The site on this VOC family protein from Chloroflexota posed a mixed chemical problem for a nanobody: strands bearing aliphatic and aromatic side chains lay beside loops offering acids, amides and bare backbone. A binder had to cover the greasy surface without stranding the polar groups around it. All structures and effects of substitutions described here came from computational prediction, and none was measured.

Target sequence: MANPVVYFEIGGRGADGLREFYSELFGWNISEAEAASAAGSPYWFVQGEEGGIPGGIIKTDENMPPNYVMFYVQSDDLQATLDKVVSLGGTAVVPPSDIPGGMGQIAVFMDPEKNVIGLHKWNEKG

Starting nanobody: QVQLQESGGGLVQAGGSLRLSCKASGIDLELFNTTWYRQAPGKERELVALIRTDGSTKTVDSVKGRFTISRDNVQNTVYLEMNNLKPEDTAVYYCNARLPGPYFNYWGQGTQVTVSS

Backbone model:
Amino acid sequence: MANPVVYFEIGGRGADGLREFYSELFGWNISEAEAASAAGSPYWFVQGEEGGIPGGIIKTDENMPPNYVMFYVQSDDLQATLDKVVSLGGTAVVPPSDIPGGMGQIAVFMDPEKNVIGLHKWNEKG
Amino acid sequence: QVQLQESGGGLVQAGGSLRLSCKASGIDLELFNTTWYRQAPGKERELVALIRTDGSTKTVDSVKGRFTISRDNVQNTVYLEMNNLKPEDTAVYYCNARLPGPYFNYWGQGTQVTVSS
């Protein structure tokens, strides 16, 4: 059974312009996060349409890559997945960590070509 | 669990030197962009120096030639070597490790640097 991609992220220095760009291009419903992201950077949520996945847009600053696209894959056991990543020639980068607001856990790895990929696990207990 | 721990701050006379350390556990700093920030009383936090995953560095003009950032991958530590210190360098210095995304922004608790005239 394949693990699904459940979230995407787009980062850029001109994130305000990216909101307008994607809203006009694809009709995405984009809303500003009420609080700054955990990283302290401005963040916008992209609402998932039926049959699609939700995502985010983040304004990058000097201590981040100037632009990027990444996605998050669902996993029921983030540490086991990271261990398997390493066995397959990837690199574990961020261990399983709680998301503020009870939204589950995330982890990060690099594949063998050094692409940064996220993992997400929903809370079982809420 | 991810932790960054700064050390090496203190009181020093103008013209003196300090070396700050930022030691990480739970992550490998060579996989992150690592930045030293500082915040003086009543001032906004400002970037001082950064080292990228590829080893390239940036230092702001106000400390260029006096401060040097480096990384020791064996010790999993990033350093800020501060020379020819001036009273205006007085601040709390913070280490930051950053990846893309809204959740991967790790801060230390800061270390005080005080430069007396």

Residues are numbered sequentially along each chain, not by an antibody scheme. Each mutant was made from the best design so far, called the template, and compared with it.

## R98L

Per the model, R98L probably lowered affinity for the target. Arg98, in CDR3, had packed against the target's Asn63 and Met64, and the leucine mutant could not be placed reliably. Arginine's reach and polar tip may have suited this loop better than a short hydrocarbon.

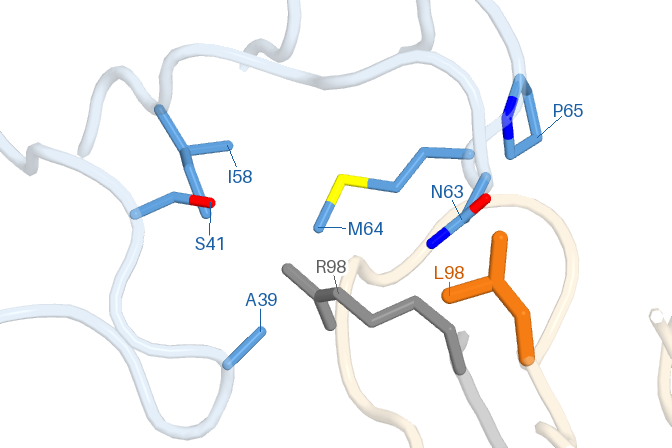
R98L near target Asn63 and Met64, with the old side chain gray, the new one orange and target residues blue. Each close-up shows one of several predicted models, with close polar atoms joined by dashes; only those that persist from model to model count as bonds in the text.

## R98L+P100F+G101T+N105F

Incorporating R98L+P100F+G101T+N105F was predicted to reduce affinity. Besides the Arg98 contacts, CDR3 had set Pro100 against the target's Pro65 and Tyr68, and made hydrogen bonds from the Gly101 backbone to target Tyr68 and from Asn105 to the target's Ala39 backbone. No dependable pose emerged. Since R98L had been unfavorable alone, the other substitutions could not be judged.

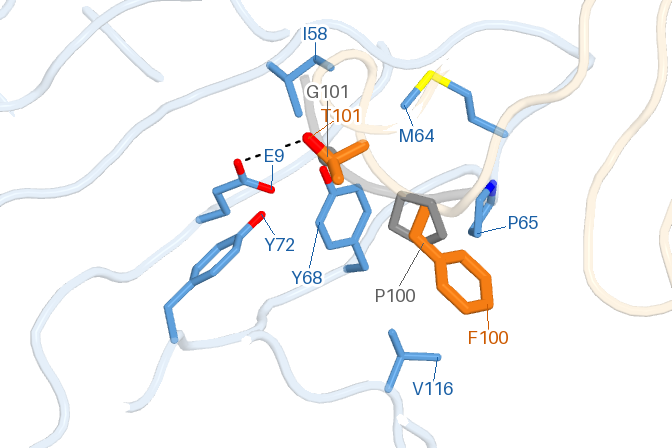
G101T and P100F with target Glu9, Pro65, Tyr68 and Val116.

## T35D

T35D yielded a binder expected to grip the target less firmly than the template. Thr35, in CDR1, had only grazed the target's Asn63, and the mutant's placement was uncertain. So faint a contact did not explain the loss, though a charge may have been costly in a sheltered spot.

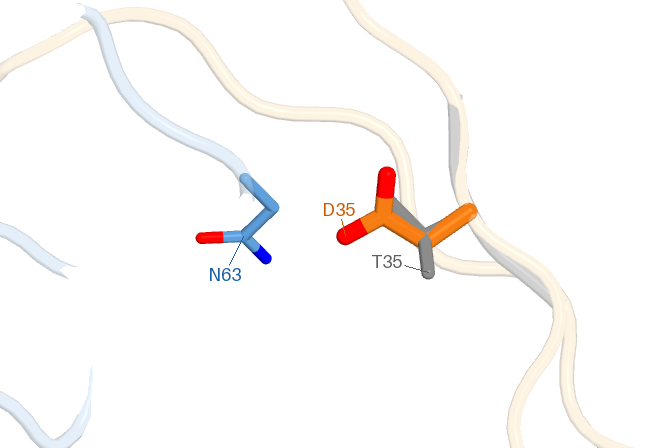
T35D, laid onto the template's pose, beside target Asn63.

## F32L

With F32L, predicted affinity stayed about where it was. Phe32 of CDR1 had rested on the target's Val93 and Val94, whereas leucine made no lasting contact. Binder Leu31 picked up target Thr91, and binder Asn105 stopped packing on target Ala39. The ring seemed dispensable, but the template kept it.

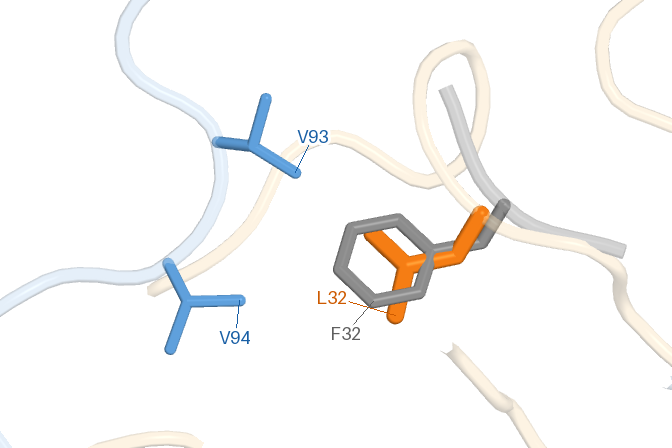
F32L beside target Val93 and Val94.

## L31F+N33D+R98Y+L99F

The model indicated that L31F+N33D+R98Y+L99F probably weakened binding. In CDR1, Leu31 had packed on target Val93 and Asn33 on target Asn63. In CDR3, Arg98 had lain along the target's Asn63 loop, and Leu99 had brushed target Met64, Val93, Val94 and Val108. The mutant found no convincing pose. The new rings may have crowded the interface, but no substitution could be singled out.

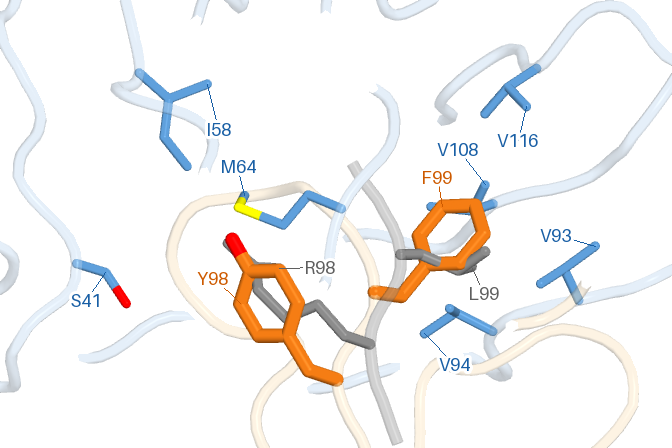
R98Y and L99F among target Met64, Val93, Val94 and Val108.

## G26L+I27Y+N33E+P102A

Introducing G26L+I27Y+N33E+P102A reduced predicted affinity. Gly26 and Ile27 of CDR1 had skimmed the surface around target Pro95, and Asn33 had met target Asn63. Pro102 of CDR3 had packed on the target's Glu9 and Tyr43 and bonded backbone to backbone with its Ala39. The new pose was too uncertain to apportion the loss, although an acid at position 33 might have been repelled by the target's Glu62.

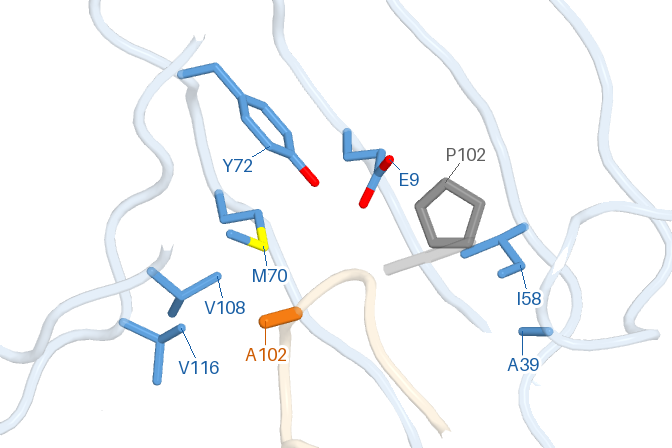
P102A, laid onto the template's pose, near target Glu9 and Ala39.

## N96G

N96G gave a binder predicted to hold the target more loosely. Asn96, at the base of CDR3, had hydrogen-bonded to the target's Asn63, and the glycine mutant had no trustworthy pose. Removing the side chain probably left that residue less well enclosed and may have loosened CDR3.

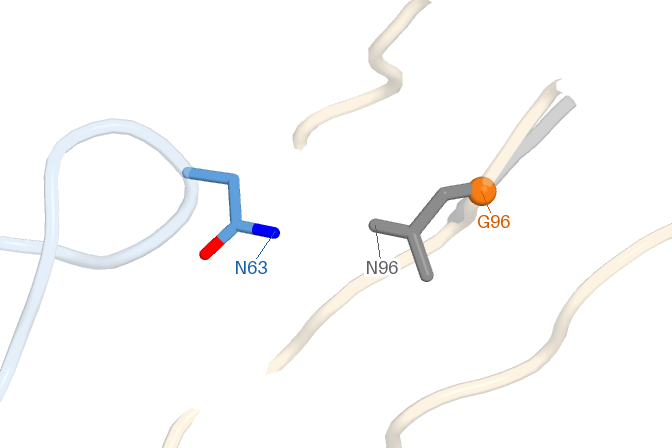
N96G opposite target Asn63.

## I27R

With I27R, affinity was expected to decrease. Ile27 of CDR1 had made only glancing contact with the target's Val93 and Pro95, and the mutant could not be positioned with confidence. A charge may have suited these nonpolar neighbors poorly, or isoleucine may have supported the shape of CDR1.

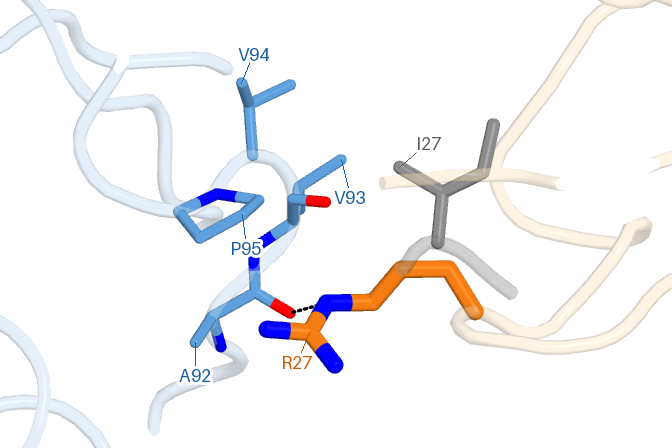
I27R near target Val93 and Pro95.

## L31I

According to the model, L31I probably lowered affinity. Leu31 of CDR1 had packed on the target's Val93, and its isomer gave no reliable pose. Both side chains are hydrophobic, so shape was the likelier cause: isoleucine branches closer to the backbone.

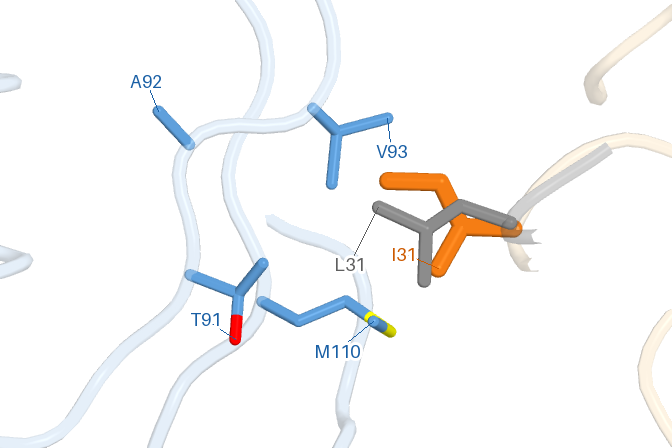
L31I with target Thr91, Val93 and Met110.

## Y103H

Incorporating Y103H left predicted affinity roughly unchanged. Tyr103 of CDR3 had lain against the target's Ile99, Pro100 and Ile106. A smaller ring might have served there too, but the mutant's pose was uncertain, so this was weak evidence. The template kept tyrosine.

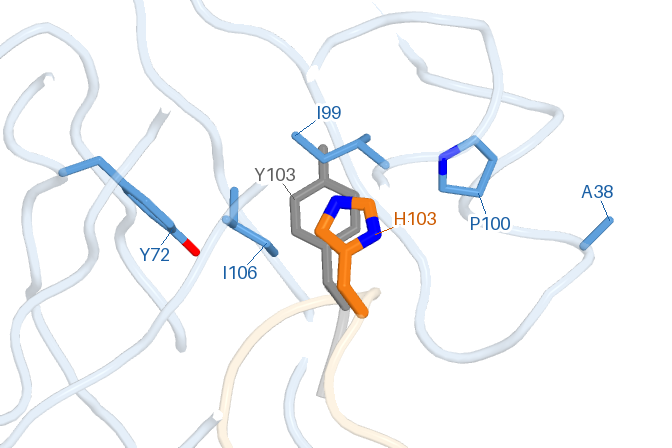
Y103H beside target Ile99, Pro100 and Ile106.

## Y103K

Y103K produced a binder modelled as gripping less firmly than the template. Tyrosine's packing on the target's Ile99, Pro100 and Ile106 gave way to an unresolved pose. Taken with the histidine mutant, this suggested that the nonpolar patch preferred a flat ring to a flexible, charged chain.

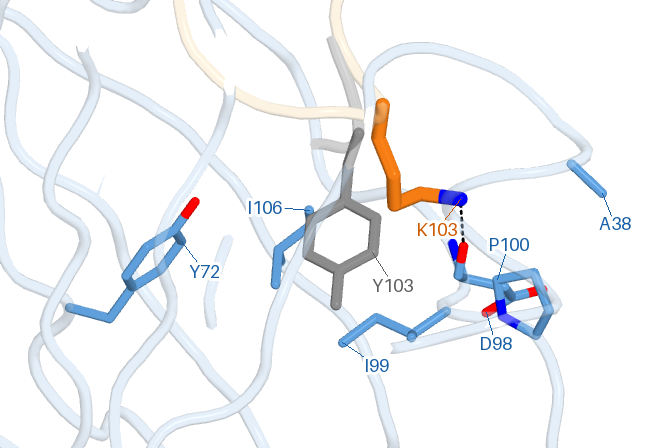
Y103K near target Asp98, Ile99, Pro100 and Ile106.

## P100I

With P100I, predicted affinity rose sharply. The binder's Pro100, in CDR3, had touched target Pro65 and Tyr68. Isoleucine kept both and also reached target Met70 and Val116, apparently filling hydrophobic space that proline had left open. Binder Leu99 now packed on target Val108, while binder Phe32 lost target Val94. This mutant became the template.

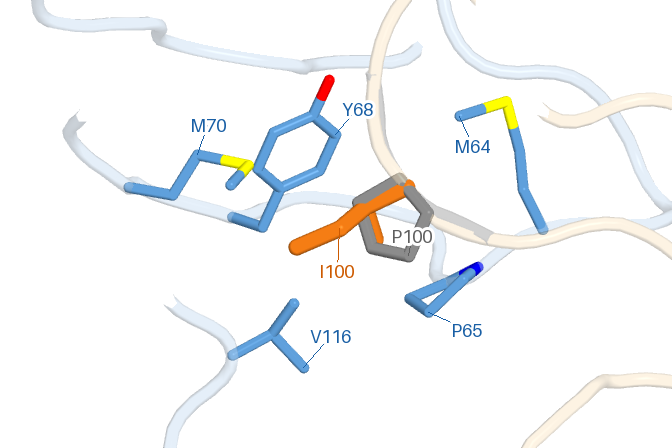
P100I among target Pro65, Tyr68, Met70 and Val116.

## P102R

Per the model, P102R probably boosted affinity by a wide margin. In the current template, Pro102 of CDR3 had packed on target Tyr43 and made backbone hydrogen bonds to target Ser37, Ala38 and Ala39. Arginine kept the Tyr43 contact and traded those bonds for one from its backbone to target Glu9. Binder Phe104 gained target Tyr72, Phe32 regained target Val94, and Leu99 lost target Val93.

No salt bridge appeared, so the gain could not simply be credited to charge. Replacing proline frees a backbone NH and relaxes the chain, which may have let CDR3 settle better. P102R was carried forward alongside P100I.

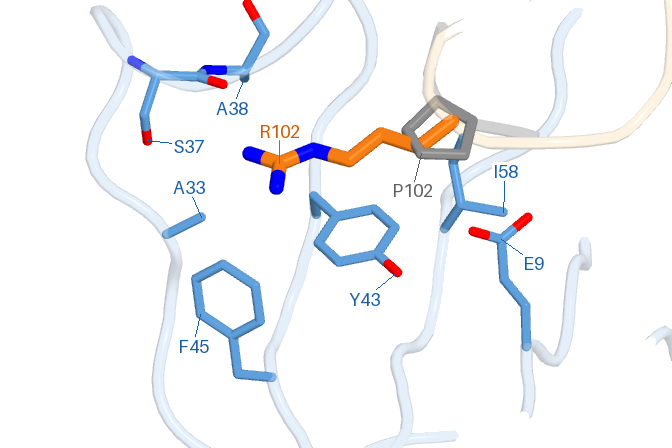
P102R with target Glu9, Ser37, Ala38 and Tyr43.

## I100L

Introducing I100L was predicted to reduce affinity. Leucine touched the same target residues as isoleucine (Pro65, Tyr68, Met70 and Val116), but binder Asn105 lost its hydrogen bond to the target's Ala39 backbone. These contacts hardly accounted for the loss. Branching next to the backbone may have fitted the hollow better or steadied CDR3, and the template kept Ile100.

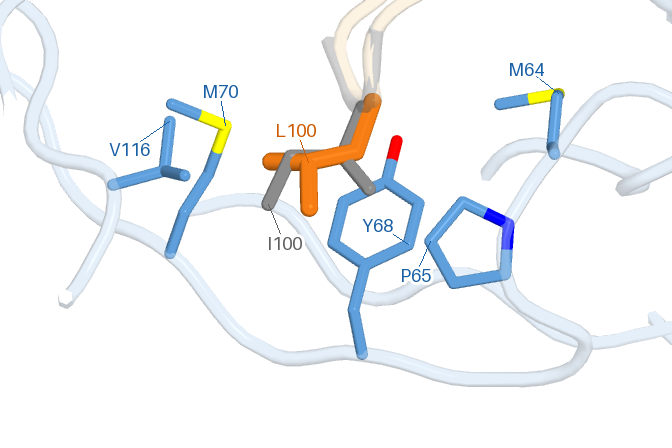
I100L among target Pro65, Tyr68, Met70 and Val116.

## N33Y+N96Y+I100V+Y103F

N33Y+N96Y+I100V+Y103F yielded a binder predicted to grip more firmly than the template. Asn33 of CDR1 had hydrogen-bonded to the target's Asn63 backbone, and Tyr33 instead spread over target Asn63, Met64 and Pro65. In CDR3, Tyr96 likewise exchanged a hydrogen bond to target Asn63 for packing. Val100, branched like isoleucine, kept all its contacts, and Phe103 added target Ala38 and Ala39 to those of tyrosine.

Elsewhere, binder Leu50 gained target Glu62 and Leu99 recovered target Val93, while Phe32 lost target Val94 and Asn105 lost its bond to the target's Ala39 backbone. Broader packing plausibly outweighed the lost hydrogen bonds, but no substitution could be credited alone. All four were kept.

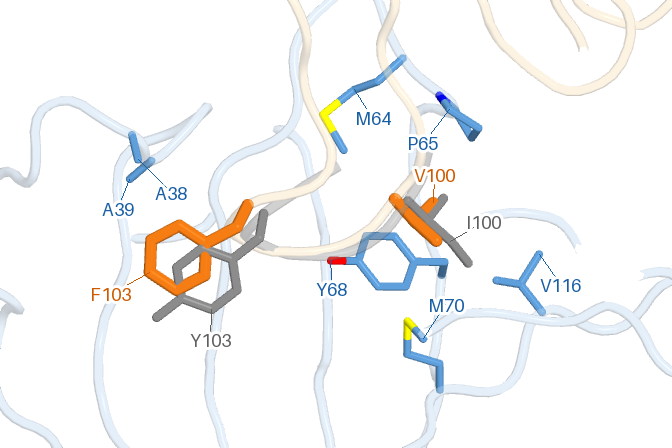
I100V and Y103F with target Ala38, Ala39, Pro65, Tyr68, Met70 and Val116.

## The resulting design

The best design overall carried N33Y+N96Y+P100V+P102R+Y103F relative to the start. It was predicted to bind far better than the starting nanobody, with a confidently modelled interface.

Final sequence: QVQLQESGGGLVQAGGSLRLSCKASGIDLELFYTTWYRQAPGKERELVALIRTDGSTKTVDSVKGRFTISRDNVQNTVYLEMNNLKPEDTAVYYCYARLVGRFFNYWGQGTQVTVSS

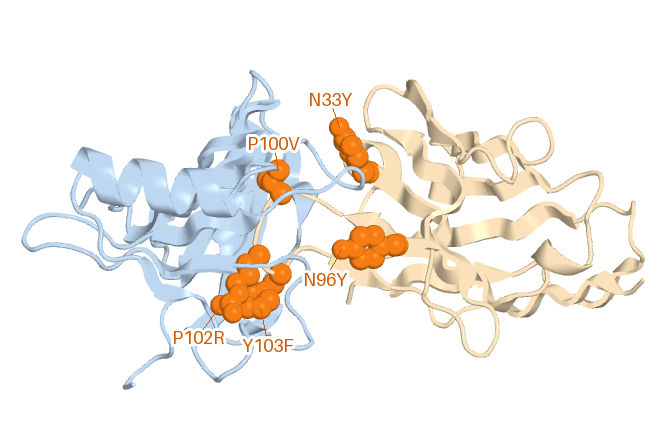
The whole final complex, with the target pale blue, the binder pale orange and side chains that differ from the start as orange spheres.

## What the target wanted

The predictions favored an interface carried mainly by CDR3. Position 100 did best with a β-branched aliphatic side chain, isoleucine or valine, against the target's Pro65, Tyr68, Met70 and Val116. Position 102 did much better with arginine than proline, lying on target Tyr43, and the final binder's backbone at 101 and 102 bonded to target Glu9, Tyr68 and Gly40. A ring at 103 covered the target's Ile99, Pro100 and Ile106. Binder Phe104, never varied, packed on target Tyr72, Val94, Ile106 and Val108.

Around the target's Glu62–Pro65 loop, the predictions favored keeping Arg98 and accepted tyrosines at 33 and 96, tested only within a combination. Binder Tyr37 retained its hydrogen bond to target Asn63, and Lys58 its salt bridge to target Glu62. Position 31 preferred leucine against target Val93, whereas the ring at 32 mattered little.

The predictions argued against proline at 100 or 102, leucine at 98 or in place of Ile100, isoleucine at 31, glycine at 96, and the charges tried at 27, 35 and 103.